Mutating a minibinder against an archaeal CopG domain protein

The target is a ribbon-helix-helix CopG domain-containing protein from an unclassified Candidatus Bathyarchaeota archaeon. Its binding site lies mostly on beta strands and adjoining loops, where hydrophobic side chains sit among polar and charged ones.

The target sequence, possibly one domain of the protein: MSKERSRNQKLIRAPADLVSKLNEAANREGKTFYNYVSEIFEQAVRAYEMNHSLKEIIDNYEILEVHKEAGAIFTPRDILDHLIKKTYQEDGKSLQQLWYQTGKWYGIYLKEKFEDSLQAFHHLLKEGRWDLNQVFMKRNQKTIEFRCVSAFISQERTMLIKKFIEGAMHSLGYKTQETECFKGIIRLKFSP

The starting design, a 63-residue minibinder: MDERRREQLKRFARSIAESAVKENEEDAEELLKIMRYWAEDDDDEDQRVFGRLFLEALRELRS

In silico complex, binder last:
Amino acid sequence: MSKERSRNQKLIRAPADLVSKLNEAANREGKTFYNYVSEIFEQAVRAYEMNHSLKEIIDNYEILEVHKEAGAIFTPRDILDHLIKKTYQEDGKSLQQLWYQTGKWYGIYLKEKFEDSLQAFHHLLKEGRWDLNQVFMKRNQKTIEFRCVSAFISQERTMLIKKFIEGAMHSLGYKTQETECFKGIIRLKFSP
Amino acid sequence: MDERRREQLKRFARSIAESAVKENEEDAEELLKIMRYWAEDDDDEDQRVFGRLFLEALRELRS
Repeated sequence: MSKERSRNQKLIRAPADLVSKLNEAANREGKTFYNYVSEIFEQAVRAYEMNHSLKEIIDNYEILEVHKEAGAIFTPRDILDHLIKKTYQEDGKSLQQLWYQTGKWYGIYLKEKFEDSLQAFHHLLKEGRWDLNQVFMKRNQKTIEFRCVSAFISQERTMLIKKFIEGAMHSLGYKTQETECFKGIIRLKFSP
Repeated sequence: MDERRREQLKRFARSIAESAVKENEEDAEELLKIMRYWAEDDDDEDQRVFGRLFLEALRELRS
């Protein structure tokens, strides 16, 4: 039995410190090291078949954790847009302020959780279910510029997302320098 | 639309096109689909003008 398995197996070299940590993790889960590593290989292959790396999946899970800490929930686009439209007509300024304050909370949390909070925020905007098709971020010396494009968002959501971005960036220690937006387009420039 | 607003949109459209081309072709193709729709079928004036200005800028960058 072990002879047959050795003929169908390959030896790989791995860093000793990582192997030691994985063995500790296997023990905590009550698994043999072989089974634990086999599961890791299976998940890496699974991720590849989905056209993603394990790193991408883990990074996206970290974004999900940020949303969970914020108390965020996912709502169908049409339902959200219906509620926003009614609420914005009644008191759009108050709604903008709520989105700004929520942005500030996200910025504070990102600053405490991530070493590169600006890059984490860029990833949040790209992958965090904001309905933004494209999010470009450019660093020019001390200034930061965001350019967002969406085919999905209303004029109202465009303004609300702009306020959210401002709130987060203000918490990260930046000041708004330029703002330009219309339905589906946001351009924001910040300086320290 | 007045000339001042048109120039503002022209600057924005070019900056977006430059960003897309620098990052990758897939981003440029996605934006192209959106901007074609805005330019030809959208009833929002800003989106129509922006879409047309983006298409002009992208052609210049790819030529």

Every structure and binding outcome here comes from computation, and none is measured. All residues mentioned with numbers above 100 belong to the target, and the rest to the binder.

At the start, the binder's first helix lies across the target's F136, R147, E180 and R187. The second runs from N133 and Q134 past V149 to I185, and the third meets F182 and K183. Each step mutates the running best, initially the starting design, and its mutations carry forward only if the prediction improves.

The first step, S15W/E23M, is predicted to weaken binding greatly. In the starting design, S15 rests on the target's R147 and shares a backbone hydrogen bond with it, while E23 lies against F136. The mutant has no reliable bound arrangement, so contacts cannot show which of these first-helix mutations is responsible.

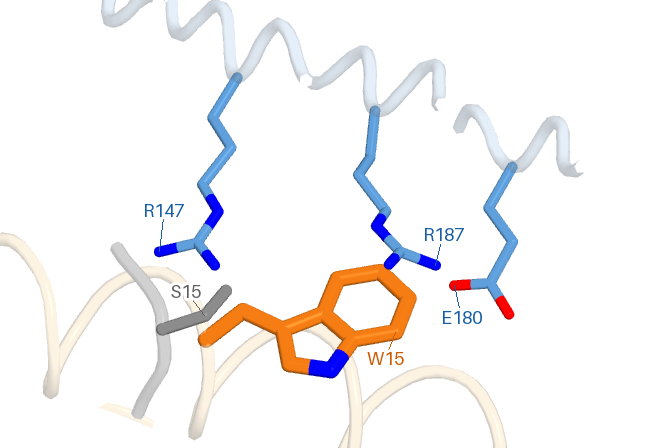
S15W near the target's R147, E180 and R187, with the old side chain gray, the new one orange and target residues blue. Each close-up shows one of several predicted models, with close polar atoms joined by dashes; some don't hold up in repeat predictions, and the text doesn't count them.

With F12H/A20I, also in the first helix, predicted binding weakens sharply. F12 originally leans on the target's E180 and R187, and A20 just grazes F136. This mutant cannot be placed with confidence either. A more polar residue at 12 or extra bulk at 20 could be the cause, and neither mutation is kept.

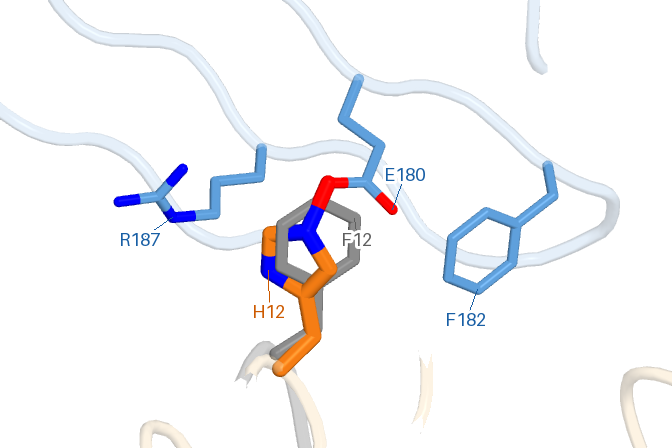
F12H beside the target's E180, F182 and R187.

F12L alone is predicted to strengthen binding greatly. Leucine sits against the same target residues as phenylalanine, E180 and R187, so the contacts do not explain the gain. A smaller, nonplanar hydrophobic side chain may fit better along the carbon stems of these charged residues. This design becomes the running best.

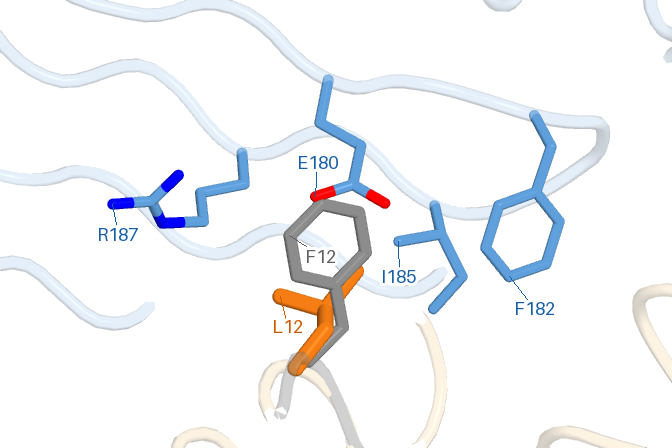
F12L among the target's E180, F182, I185 and R187.

E30K, in the second helix, is predicted to weaken binding by a wide margin. Glutamate hydrogen bonds to the target's N133 and Q134, whereas lysine only brushes Q134, and L12 also loses contact with E180. A carboxylate can accept hydrogen bonds from amide groups and a charged lysine cannot, which probably explains the preference for E30.

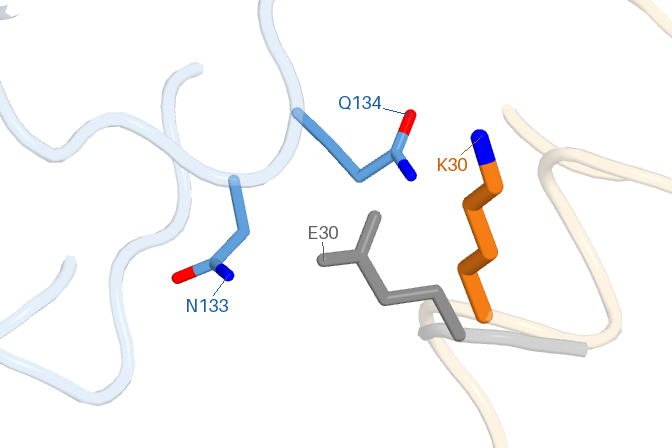
E30K next to the target's N133 and Q134.

One turn along that helix, I34W weakens predicted binding. Isoleucine contacts both N133 and A151 of the target, but tryptophan keeps only A151. The hydrogen bond from E30 to N133 also disappears, suggesting that the large ring disturbs its neighbor. Elsewhere, Q8 gains a hydrogen bond to E180 and L12 trades E180 for F182, apparently without making up the loss.

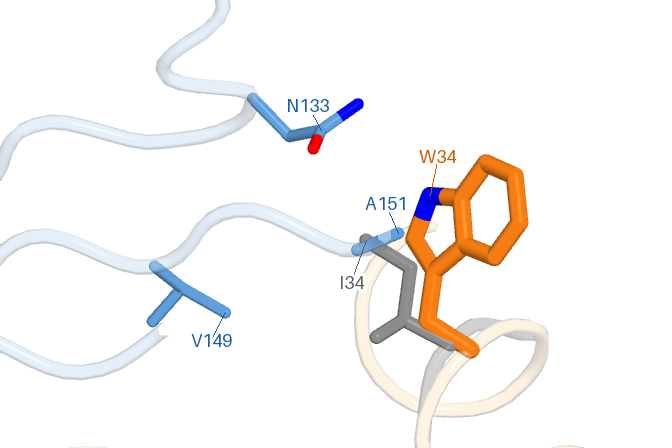
I34W with the target's N133, V149 and A151.

M35F leaves predicted binding about the same. Methionine at this second-helix position hardly reaches the target's V149, while phenylalanine settles against V149 and I185, and Q8 gains a hydrogen bond to E180. Added contacts need not improve a design, and the running best keeps M35.

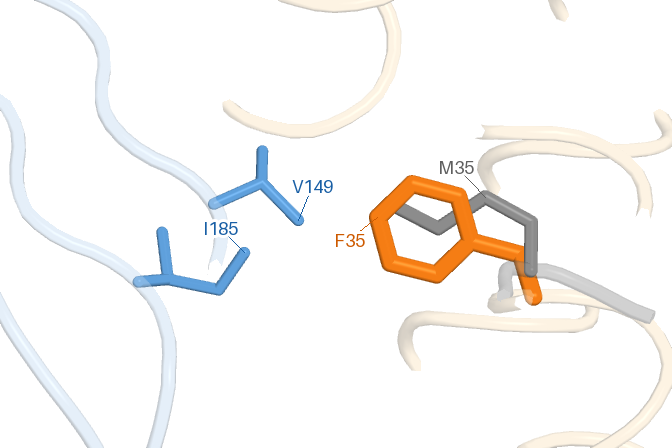
M35F alongside the target's V149 and I185.

The pair I16V/I34L is predicted to weaken binding severely. In the first helix, I16 nestles against the target's R147, V149 and I185, whereas the shorter valine only skims the surface. Leucine at 34 keeps A151 but loses N133. E30 loses both its hydrogen bonds and L12 leaves E180, although S15 gains a hydrogen bond to R147. Side-chain shape seems to matter even in conservative swaps, but the cost cannot be divided between the two.

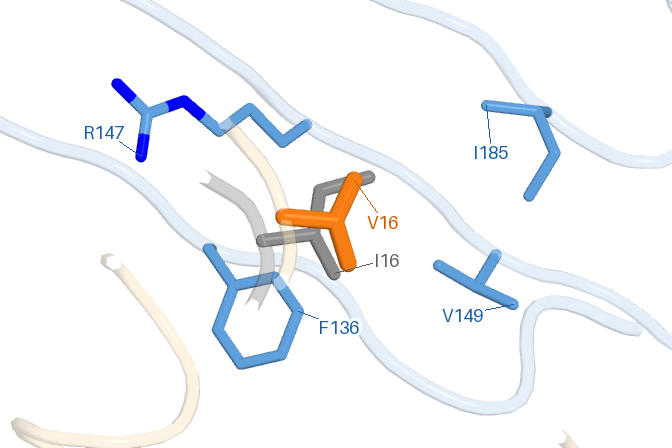
I16V among the target's F136, R147, V149 and I185.

For A20R, the prediction is much weaker binding. Alanine sits at the edge of the target's F136, and arginine finds no stable partner. Salt bridges appear from E23 to R147 and from D44 to K183, and I34 reaches V149. Meanwhile, S15 loses its backbone hydrogen bond to R147, I16 leaves V149 and S19 leaves F136. The long, charged side chain may shift the first helix out of its seat.

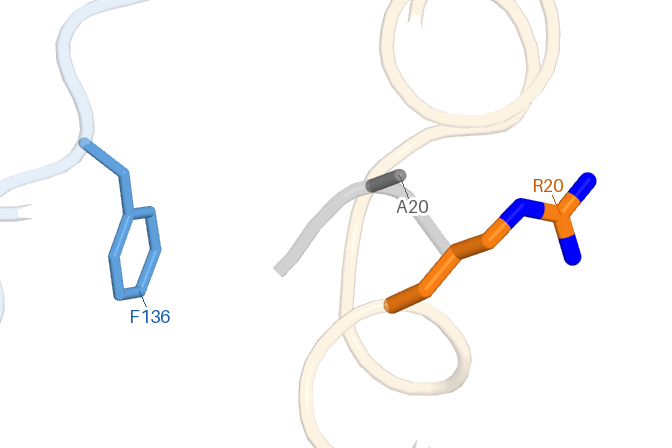
A20R near the target's F136.

Q8R/S15Q, in the first helix, is predicted to strengthen binding. Position 8 makes only glancing contact with the target's E180 before and after. Q15 preserves the backbone hydrogen bond to R147, lies against R147 and R187, and hydrogen bonds to R187, while L12 loses its E180 contact. Glutamine's longer polar reach is a plausible source of the gain, though neither mutation is tested alone. Both join F12L in the running best.

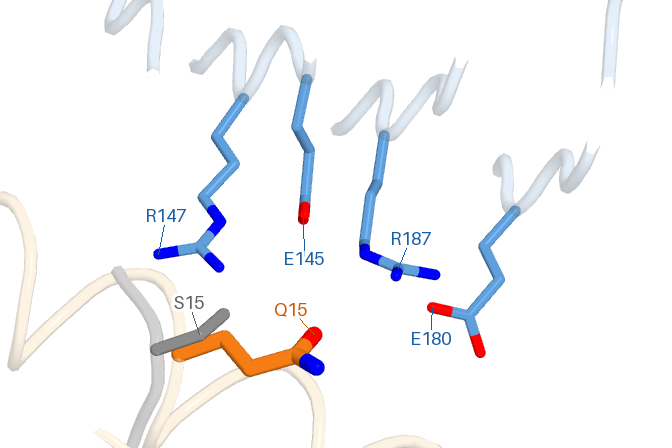
S15Q with the target's E145, R147, E180 and R187.

Predicted binding weakens greatly with L9V/E30F. In the first helix, L9 rests on the target's F182, while valine meets E180 instead. Phenylalanine at 30 lies against N133 and F152 but cannot make glutamate's hydrogen bonds to N133 and Q134. That loss echoes E30K, although the change at 9 may contribute too.

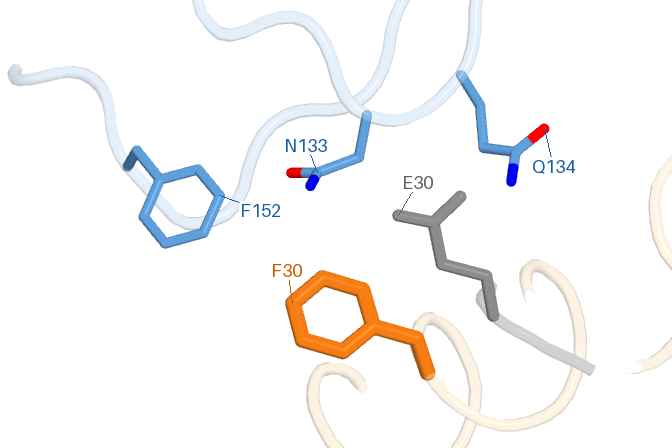
E30F beside the target's N133, Q134 and F152.

In the third helix, F50V is predicted to weaken binding. Phenylalanine spans the target's F182 and I185, and valine reaches only I185. Farther away, E23 and L31 lose their packing against F136, and D27 its packing against Q134. The large ring may both cover a hydrophobic patch and help hold the whole binder in position, and it stays.

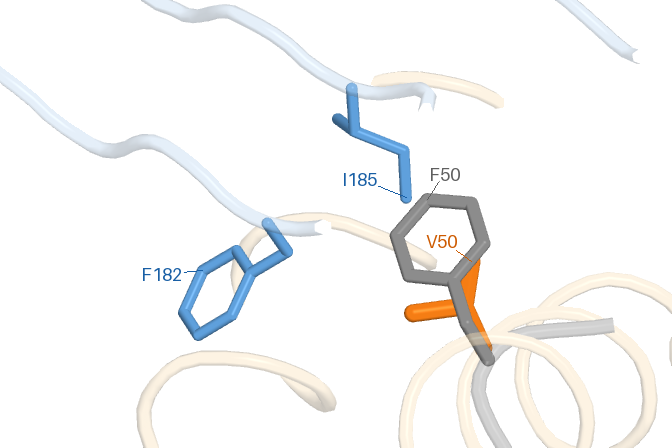
F50V next to the target's F182 and I185.

D46F/Q47V, in the same helix, sharply weakens predicted binding. Beforehand, D46 lies against the target's F182, while Q47 rests on K183 and hydrogen bonds to its backbone. Valine's side chain cannot make that bond, but with no dependable model of the mutant complex, this is only one possible explanation.

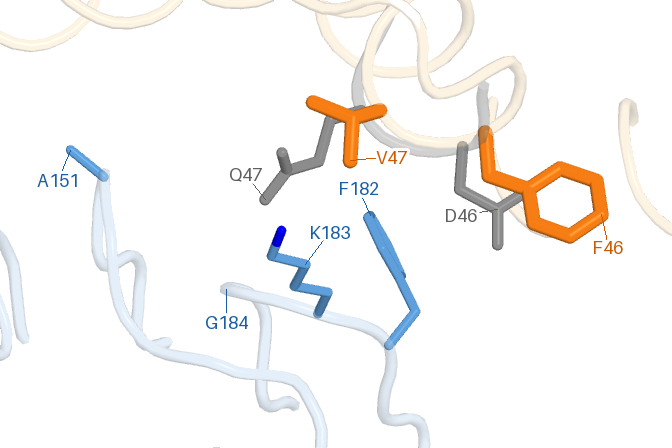
Q47V and D46F laid onto the earlier design's pose, with the target's A151, F182, K183 and G184.

D27F/E30A is predicted to weaken binding greatly. In the running best, D27 contacts the target's Q134 and shares a backbone hydrogen bond with it, while E30 bonds to N133 and Q134. The mutant's placement is too uncertain to read new contacts. The outcome agrees with the other replacements of E30, but the ring at 27 could also be costly.

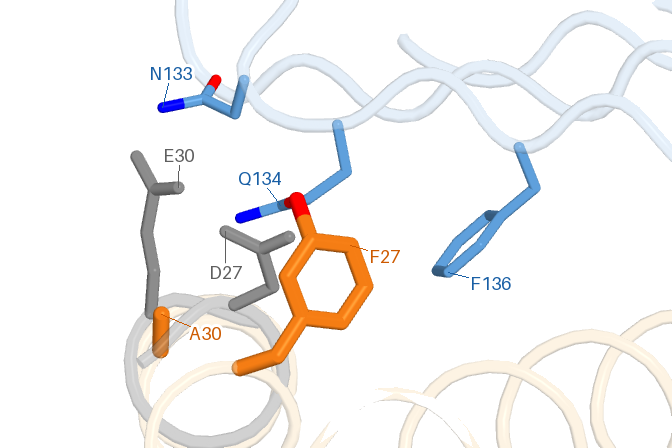
D27F and E30A near the target's N133, Q134 and F136.

On its own, D27A is predicted to strengthen binding. Alanine gives up aspartate's close contacts with the target's Q134 and only lightly touches Q134 and F136. However, the binder's E23 now forms a salt bridge with the target's K126. Removing a nearby negative charge may favor that pairing, so the benefit could be indirect. D27A enters the running best.

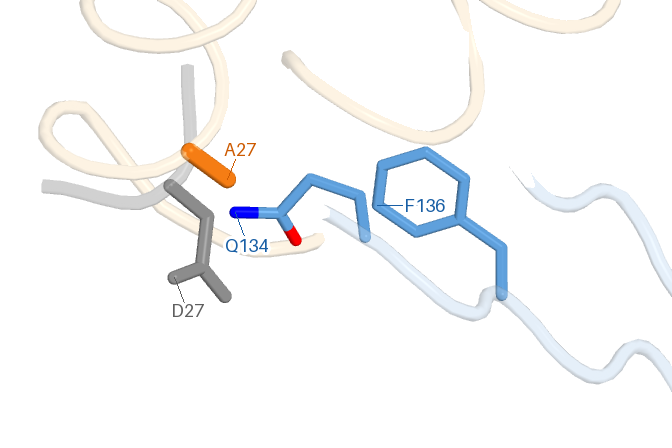
D27A with the target's Q134 and F136.

D46V makes little difference to predicted binding. Valine lies against the target's F182 just as aspartate does, suggesting that this contact needs no charge. Q15 loses its hydrogen bond to R187 without an evident net cost. The running best retains D46.

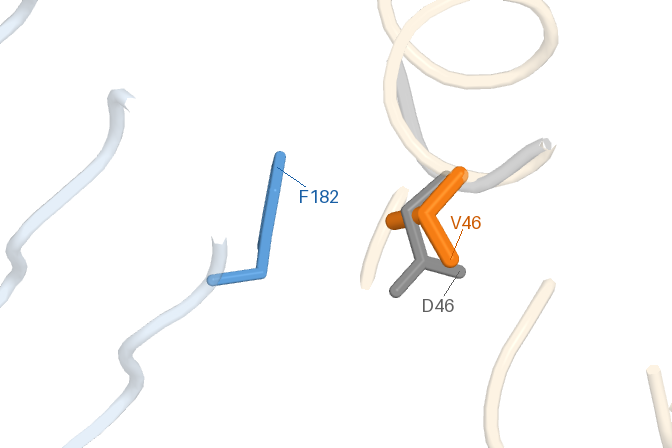
D46V beside the target's F182.

With A27E, binding is predicted to weaken. Unlike alanine, glutamate sits firmly against the target's Q134 and forms a salt bridge with K126, but E23 loses its own bridge to that lysine. The E23 bridge is thus absent with either aspartate or glutamate at 27, which suggests that an acid here interferes with a more useful pairing. A27 stays.

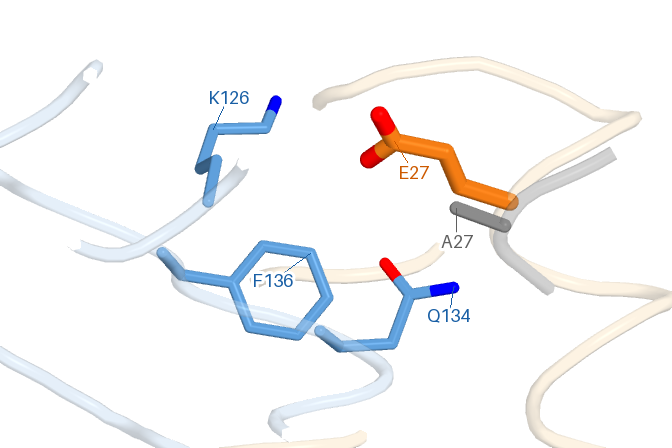
A27E among the target's K126, Q134 and F136.

Q15F is predicted to weaken binding. Phenylalanine keeps the backbone hydrogen bond to the target's R147 and lies against R147 and R187, while A27 gains contact with F136. Glutamine's hydrogen bond to R187 is lost. A flexible polar side chain may suit these arginines better than a ring, although D46V loses the same bond with little effect, so that bond is unlikely to be the whole explanation.

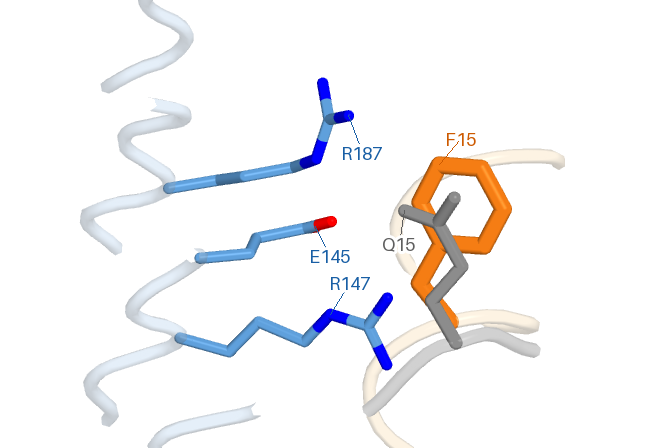
Q15F near the target's E145, R147 and R187.

A20G weakens predicted binding. Alanine and glycine both make only marginal contact with the target's F136, so the contacts offer no explanation. Glycine tends to destabilize helices, and together with the isoleucine and arginine variants, this suggests that position 20 suits a small residue that favors a helix.

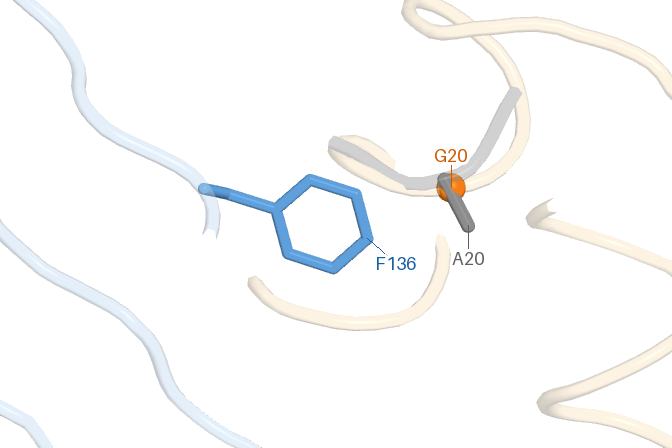
A20G alongside the target's F136.

The best design overall carries Q8R/F12L/S15Q/D27A. It is predicted to bind far more strongly than the start, and its interface is modelled with confidence.

Its sequence: MDERRRERLKRLARQIAESAVKENEEAAEELLKIMRYWAEDDDDEDQRVFGRLFLEALRELRS

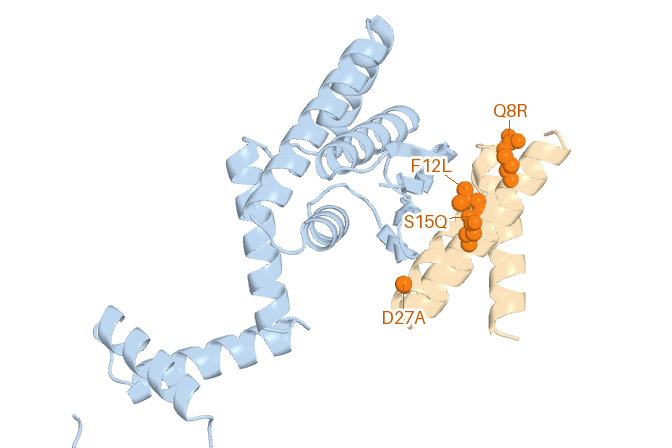
The whole final complex, with the target pale blue, the binder pale orange and side chains that differ from the start as orange spheres.

Against this target, the predictions favor a closely fitted hydrophobic face. The binder's L9 and F50 cover the target's F182, while L12, I16, W38 and F50 gather around I185, L31 meets F136 and V149, and I34 meets N133 and A151. Leucine is preferred to phenylalanine at 12, phenylalanine to valine at 50, and isoleucine to tryptophan at 34. Support for keeping L9 and I16 comes only from paired mutations, and L31 and W38 are untested.

Around that face, the predictions favor well-placed polar groups on the binder: glutamate at 30 for the target's N133 and Q134, probably glutamine at 15 for R147 and R187, and alanine at 27, which appears to leave E23 free to pair with K126. S19 and Q47 add hydrogen bonds to R147 and the K183 backbone, respectively. Phenylalanine at 35 and valine at 46 are tolerated without benefit. The predictions argue against replacing E30, putting an aromatic ring at 15 or an acid at 27, and exchanging A20 for either a bulky residue or glycine.